Substitutions in a nanobody designed against a bacterial GIY-YIG domain-containing protein

Target, a bacterial GIY-YIG domain-containing protein or one domain of it: MVESNWKLYMIRCGNGHLYTGVTTDIERRLKEHQAGGIKAAKFLRGKGPLALAYCENVGNRSEALKREIRVKKLSRQQKLLMIAEANA

Starting nanobody (VHH): QVKLEESGGGLVQAGGSLRLSCAASGSISSINTAGWFRQAPGKEREFVADIRTRSGRTYYADSVKGRFTIYRDNYKNTVYLQMNSLKPEDTAVYYCNARSFALAKEYWGQGTQVTVSS

The site centres on the target strand from Leu52 to Gly59, together with Ser4, Asn5, Lys7 and helical residues including Glu27, Leu30 and Glu85 to Asn87. The binder's CDR3 loop covers the strand and Lys7, CDR1 and CDR2 meet the target's C-terminal end, and the framework touches target Ser4, Asn5 and Asn57. Numbering is sequential along each chain and follows no antibody scheme.

All structures and outcomes here are model predictions, and none comes from an experiment. Each mutant is made from and compared with the template, the best design so far, which changes only where stated.

Mutant 1. Changing arginine 54 to glycine in CDR2 makes the modelled interaction stronger. The arginine rests against target Ala88 and hydrogen-bonds to its backbone, whereas glycine hardly reaches it. Losing contact does not itself explain the gain, though glycine may let the loop settle more comfortably. Gly54 enters the template.

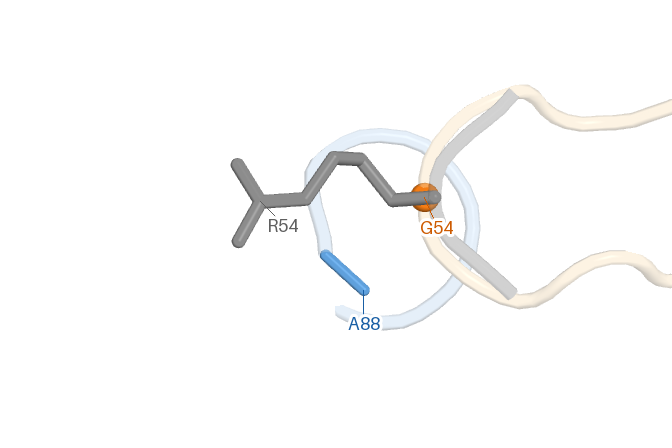
Arginine 54 to glycine beside target Ala88, with the old side chain gray, the new residue orange and the target blue. Each close-up shows one of several predicted models, with close polar atoms joined by dashes; a bond that most other predictions lack is treated as absent in the text.

Mutant 2. Arginine 52 to leucine in CDR2, with phenylalanine 101 to leucine in CDR3, is predicted to be harmful. Binder Arg52 forms a salt bridge with target Glu85 and hydrogen bonds with Tyr54 and the Cys55 backbone. Leucine, with neither charge nor side-chain donors, merely leans on Glu85. Binder Leu101 keeps the phenylalanine's contacts except target Asn87. The lost polar bonds are a plausible cause, but the substitutions are not separated.

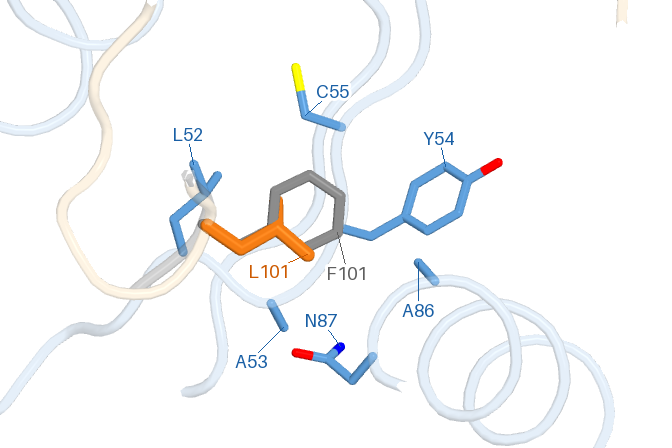
Phenylalanine 101 to leucine, with target Leu52 to Cys55, Ala86 and Asn87.

Mutant 3. With phenylalanine 101 to isoleucine and alanine 104 to methionine, both in CDR3, the nanobody is expected to be a much weaker binder. The methionine extends beyond target Leu52 to Leu30, while binder Ile101 touches only target Leu52. Binder Asn32 also loses its hydrogen bonds to target Ala86 and Asn87. The loop may be displaced, though this pair alone cannot show which substitution is responsible.

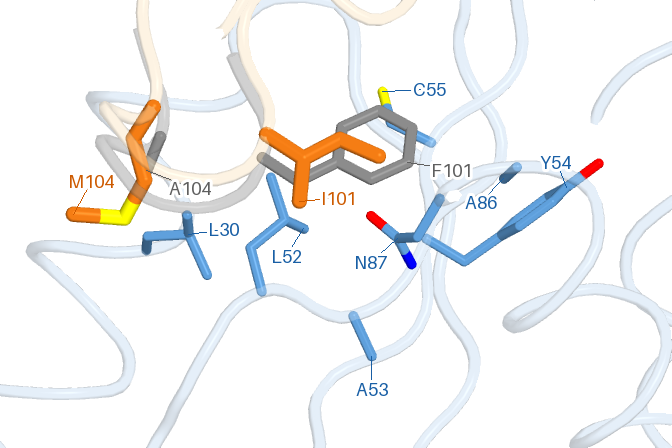
Phenylalanine 101 to isoleucine and alanine 104 to methionine, with target Leu30, Leu52 to Cys55, Ala86 and Asn87.

Mutant 4. Asparagine 32 to tyrosine in CDR1, with arginine 57 to tyrosine in CDR2, greatly weakens the modelled interaction. In the template, Asn32 hydrogen-bonds to target Asn87 and the Ala86 backbone, while binder Arg57 only grazes target Glu85. The mutant cannot be placed reliably, so crowding by a ring at position 32 is only a possibility.

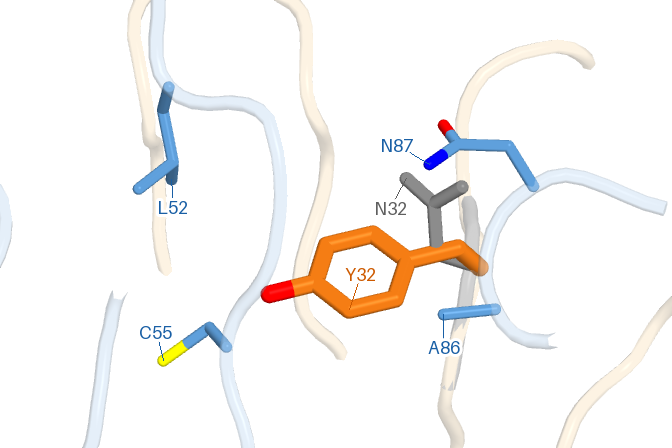
Asparagine 32 to tyrosine, overlaid on the template's pose near target Leu52, Cys55, Ala86 and Asn87.

Mutant 5. Pairing asparagine 32 to glutamate with glutamate 106 to aspartate in CDR3 is predicted to be very harmful. No dependable binding arrangement emerges. A charged glutamate side chain cannot donate a hydrogen bond to the target Ala86 backbone as asparagine can, and the shorter aspartate may miss the salt bridge to target Lys7. Either could account for the loss.

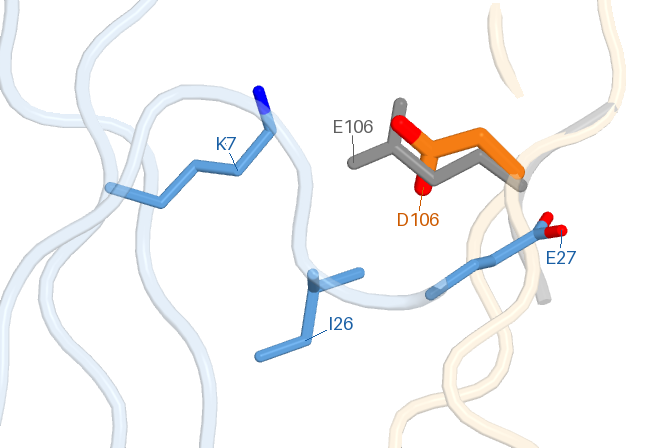
Glutamate 106 to aspartate, overlaid on the template's pose near target Lys7, Ile26 and Glu27.

Mutant 6. On changing serine 55 to tryptophan in CDR2, the modelled interaction gets much weaker. Serine hydrogen-bonds to target Glu85. Tryptophan lies against target Leu81, Ala84 and Glu85, with a hydrogen bond between its backbone and that of Glu85, while binder Phe101 loses touch with target Asn87. The added surface apparently cannot make up for a small, well-placed polar group.

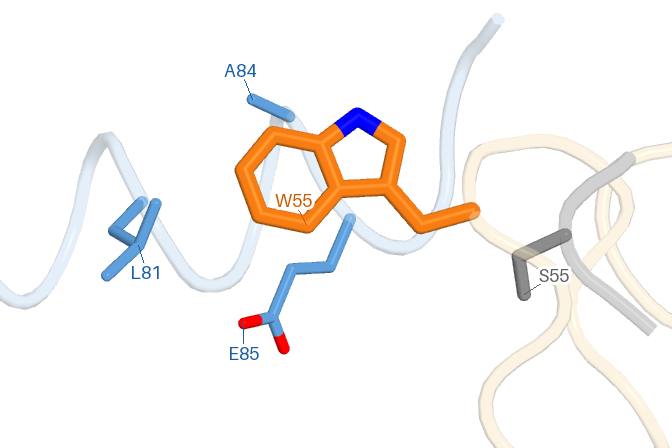
Serine 55 to tryptophan, with target Leu81, Ala84 and Glu85.

Mutant 7. Phenylalanine 101 to isoleucine, now alone, is predicted to be helpful. The branched hydrophobic side chain keeps target Leu52, Ala53, Tyr54 and Ala86 but gives up Cys55 and Asn87. Binder Glu106 gains packing against target Lys7, and binder Asn32 loses its bond to target Asn87. These mixed changes do not clearly explain the gain, but the result points to Met104 as the liability in mutant 3. Ile101 is carried forward.

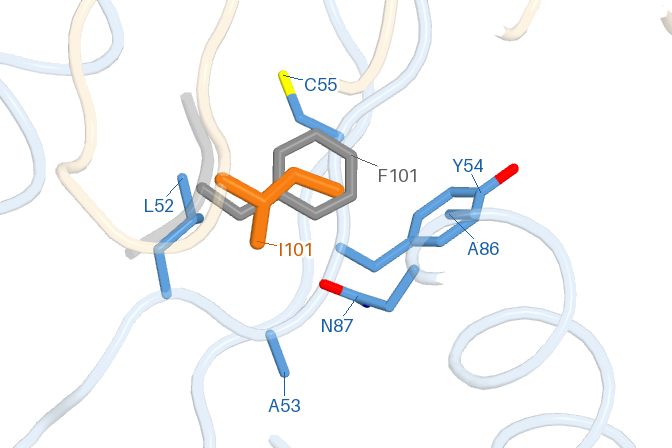
Phenylalanine 101 to isoleucine, with target Leu52 to Cys55, Ala86 and Asn87.

Mutant 8. Alanine 104 to arginine is expected to give a far weaker binder. The alanine's methyl group sits against target Leu52, and the mutant has no trustworthy placement. A long, charged side chain probably fits poorly against this hydrophobic spot.

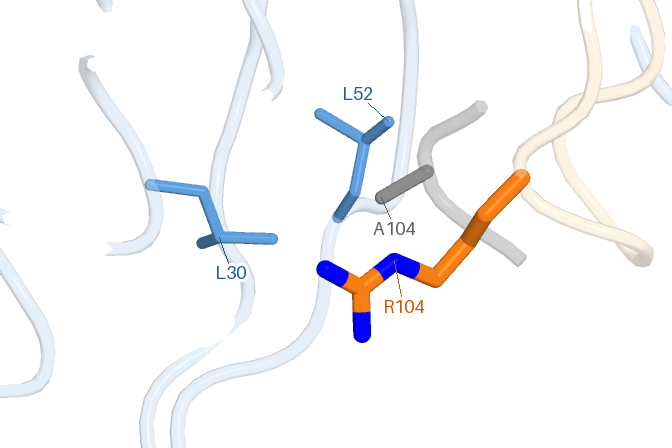
Alanine 104 to arginine, with target Leu30 and Leu52.

Mutant 9. Changing isoleucine 101 to valine weakens the modelled interaction. One carbon smaller, valine still covers target Leu52 to Tyr54 but no longer reaches Ala86. Binder Asn32 regains its bond to target Asn87, while binder Arg52 loses its bond to the target Cys55 backbone. Position 101 seems to need enough length to span strand and helix.

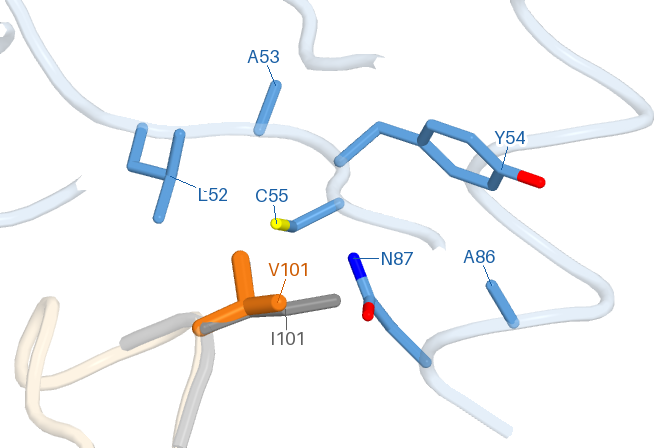
Isoleucine 101 to valine, with target Leu52 to Cys55, Ala86 and Asn87.

Mutant 10. Isoleucine 101 to proline is predicted to be severely harmful. Where isoleucine links the target strand to Ala86, proline yields no credible complex. Its ring restricts the backbone and offers little reach, which may distort CDR3.

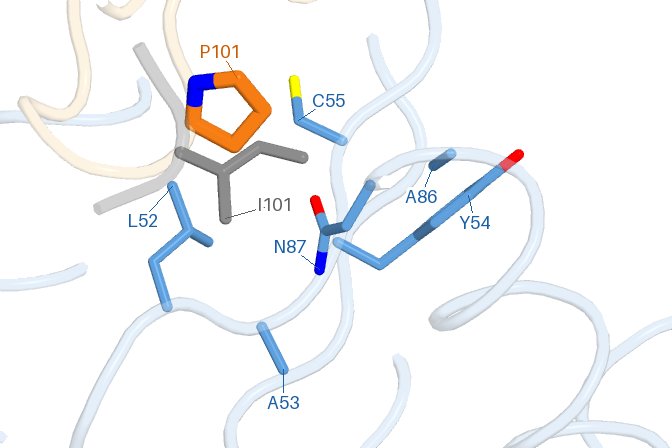
Isoleucine 101 to proline, with target Leu52 to Cys55, Ala86 and Asn87.

Mutant 11. With glutamate 106 to methionine, the modelled interaction gets far weaker. Glutamate lies against target Lys7 and forms a salt bridge with it, which neutral methionine cannot do. The mutant's position on the target is uncertain, but the result suggests that charge matters here, and mutant 5 hints that reach may too.

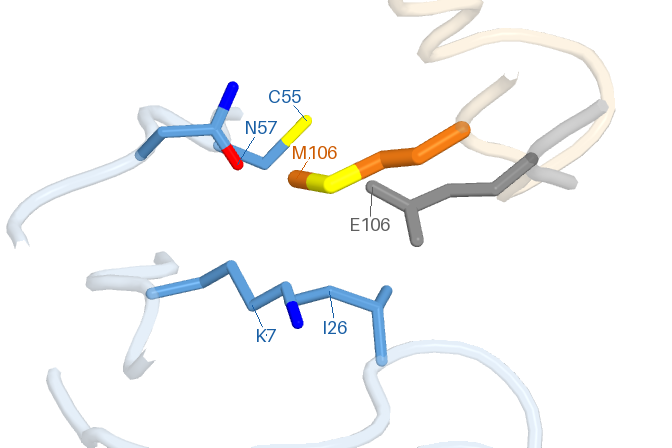
Glutamate 106 to methionine, with target Lys7, Ile26, Cys55 and Asn57.

Mutant 12. Arginine 99 to isoleucine and lysine 105 to arginine, both in CDR3, are together expected to give a stronger binder. Binder Ile99 keeps the packing against target Lys7 and Cys55 and removes a positive charge beside Lys7, at the cost of a hydrogen bond to target Asn57. Binder Arg105 preserves the lysine's salt bridge to target Glu27, and framework Arg45 gains a backbone hydrogen bond to target Ser4. Relief of charge repulsion is a plausible explanation, although neither substitution is tested alone. Both join the template.

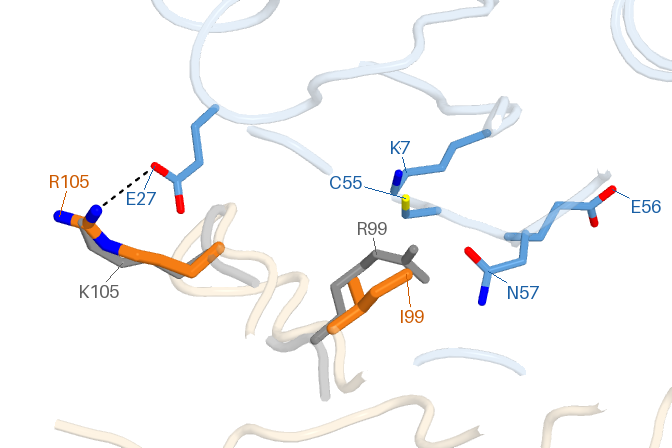
Arginine 99 to isoleucine and lysine 105 to arginine, with target Lys7, Glu27 and Cys55 to Asn57.

Mutant 13. Alanine 104 to methionine, by itself, is predicted to be very harmful. Methionine again adds contact with target Leu30, and binder Arg52 gains a salt bridge to target Glu56, but binder Arg52 and Ile101 both lose target Ala86. Even hydrophobic bulk here appears to shift the binder away from the C-terminal helix.

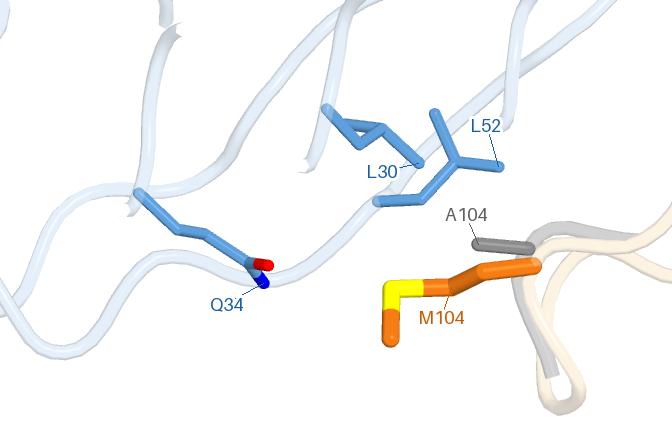
Alanine 104 to methionine, with target Leu30, Gln34 and Leu52.

Mutant 14. Changing alanine 104 to asparagine leaves the modelled interaction much weaker. Asparagine also reaches target Leu30. Binder Arg52 trades target Glu85 and Ala86 for Glu56, and binder Arg45 loses its bond to target Ser4. Since charged, hydrophobic and polar replacements all fare badly, size is the likely constraint.

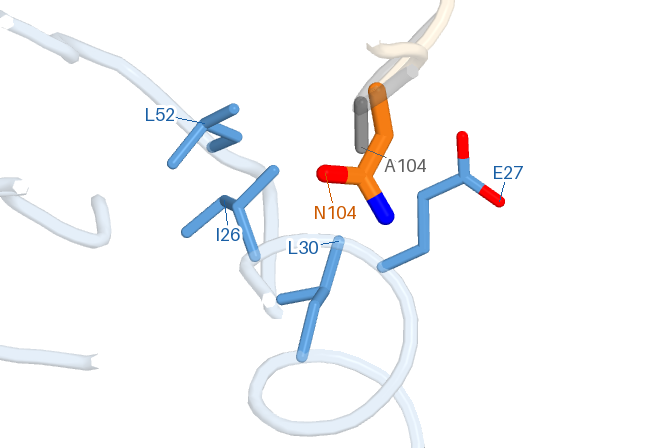
Alanine 104 to asparagine, with target Ile26, Glu27, Leu30 and Leu52.

Mutant 15. Isoleucine 101 to phenylalanine, a return to the starting residue, is predicted to be harmless, with little change either way. The ring recovers target Cys55 and Asn87, and binder Asn32 again bonds to Asn87. Isoleucine's earlier advantage does not show in this background, for reasons the contacts leave open. The template keeps Ile101.

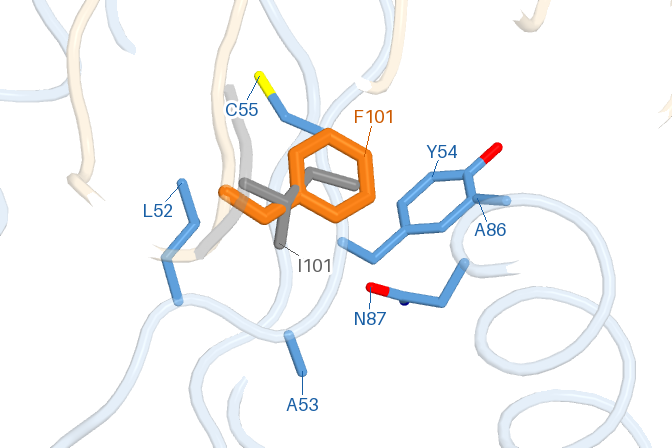
Isoleucine 101 to phenylalanine, with target Leu52 to Cys55, Ala86 and Asn87.

Mutant 16. With arginine 52 to asparagine, the nanobody is expected to be a far weaker binder. The short, neutral side chain loses the bonds to target Tyr54 and Cys55 and scarcely meets Glu85 or Ala86. Binder Ser55 loses its bond to target Glu85, and binder Ile101 parts from target Ala86. New links from binder Arg57 to target Glu85 and binder Asn97 to target Asn57 do not compensate, suggesting that Arg52 organizes this region.

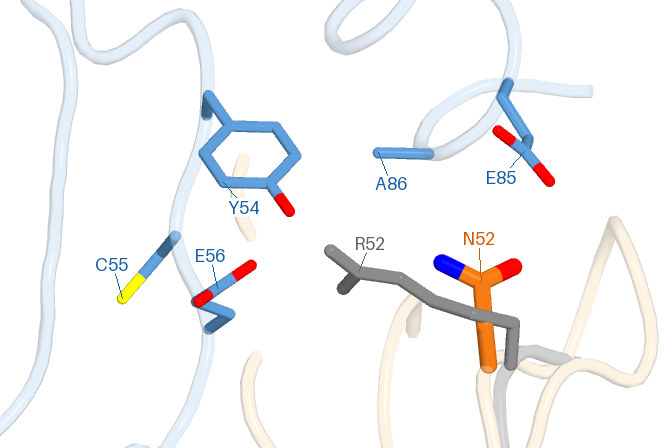
Arginine 52 to asparagine, with target Tyr54 to Glu56, Glu85 and Ala86.

The best design is mutant 12, which carries arginine 54 to glycine, arginine 99 to isoleucine, phenylalanine 101 to isoleucine and lysine 105 to arginine. It is expected to be a much stronger binder than the starting nanobody, and its interface is modelled with confidence.

Final sequence: QVKLEESGGGLVQAGGSLRLSCAASGSISSINTAGWFRQAPGKEREFVADIRTGSGRTYYADSVKGRFTIYRDNYKNTVYLQMNSLKPEDTAVYYCNAISIALAREYWGQGTQVTVSS

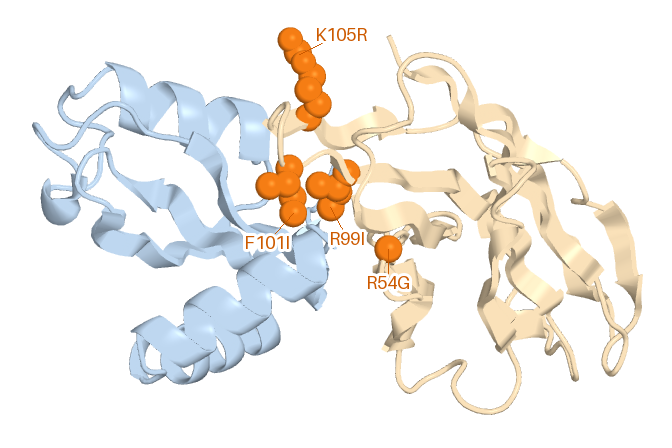
The final complex, with the target pale blue, the binder pale orange and side chains that differ from the start as orange spheres.

The predictions favor a binder that ties the target's central strand to its C-terminal helix. Binder position 52 does this with the length, charge and hydrogen bonds of arginine, and position 101 with a sizeable hydrophobic side chain, isoleucine or phenylalanine. They also favor matched charges: Glu106 against target Lys7, a positive residue at 105 against target Glu27, and probably an uncharged, hydrophobic residue at 99. Small residues suit binder positions 54, 55 and 104, and Asn32 is worth keeping, although it is replaced only in pairs. The changes to avoid are enlarging Ala104, putting tryptophan at 55, placing valine or proline at 101, and removing the charge of Arg52 or Glu106.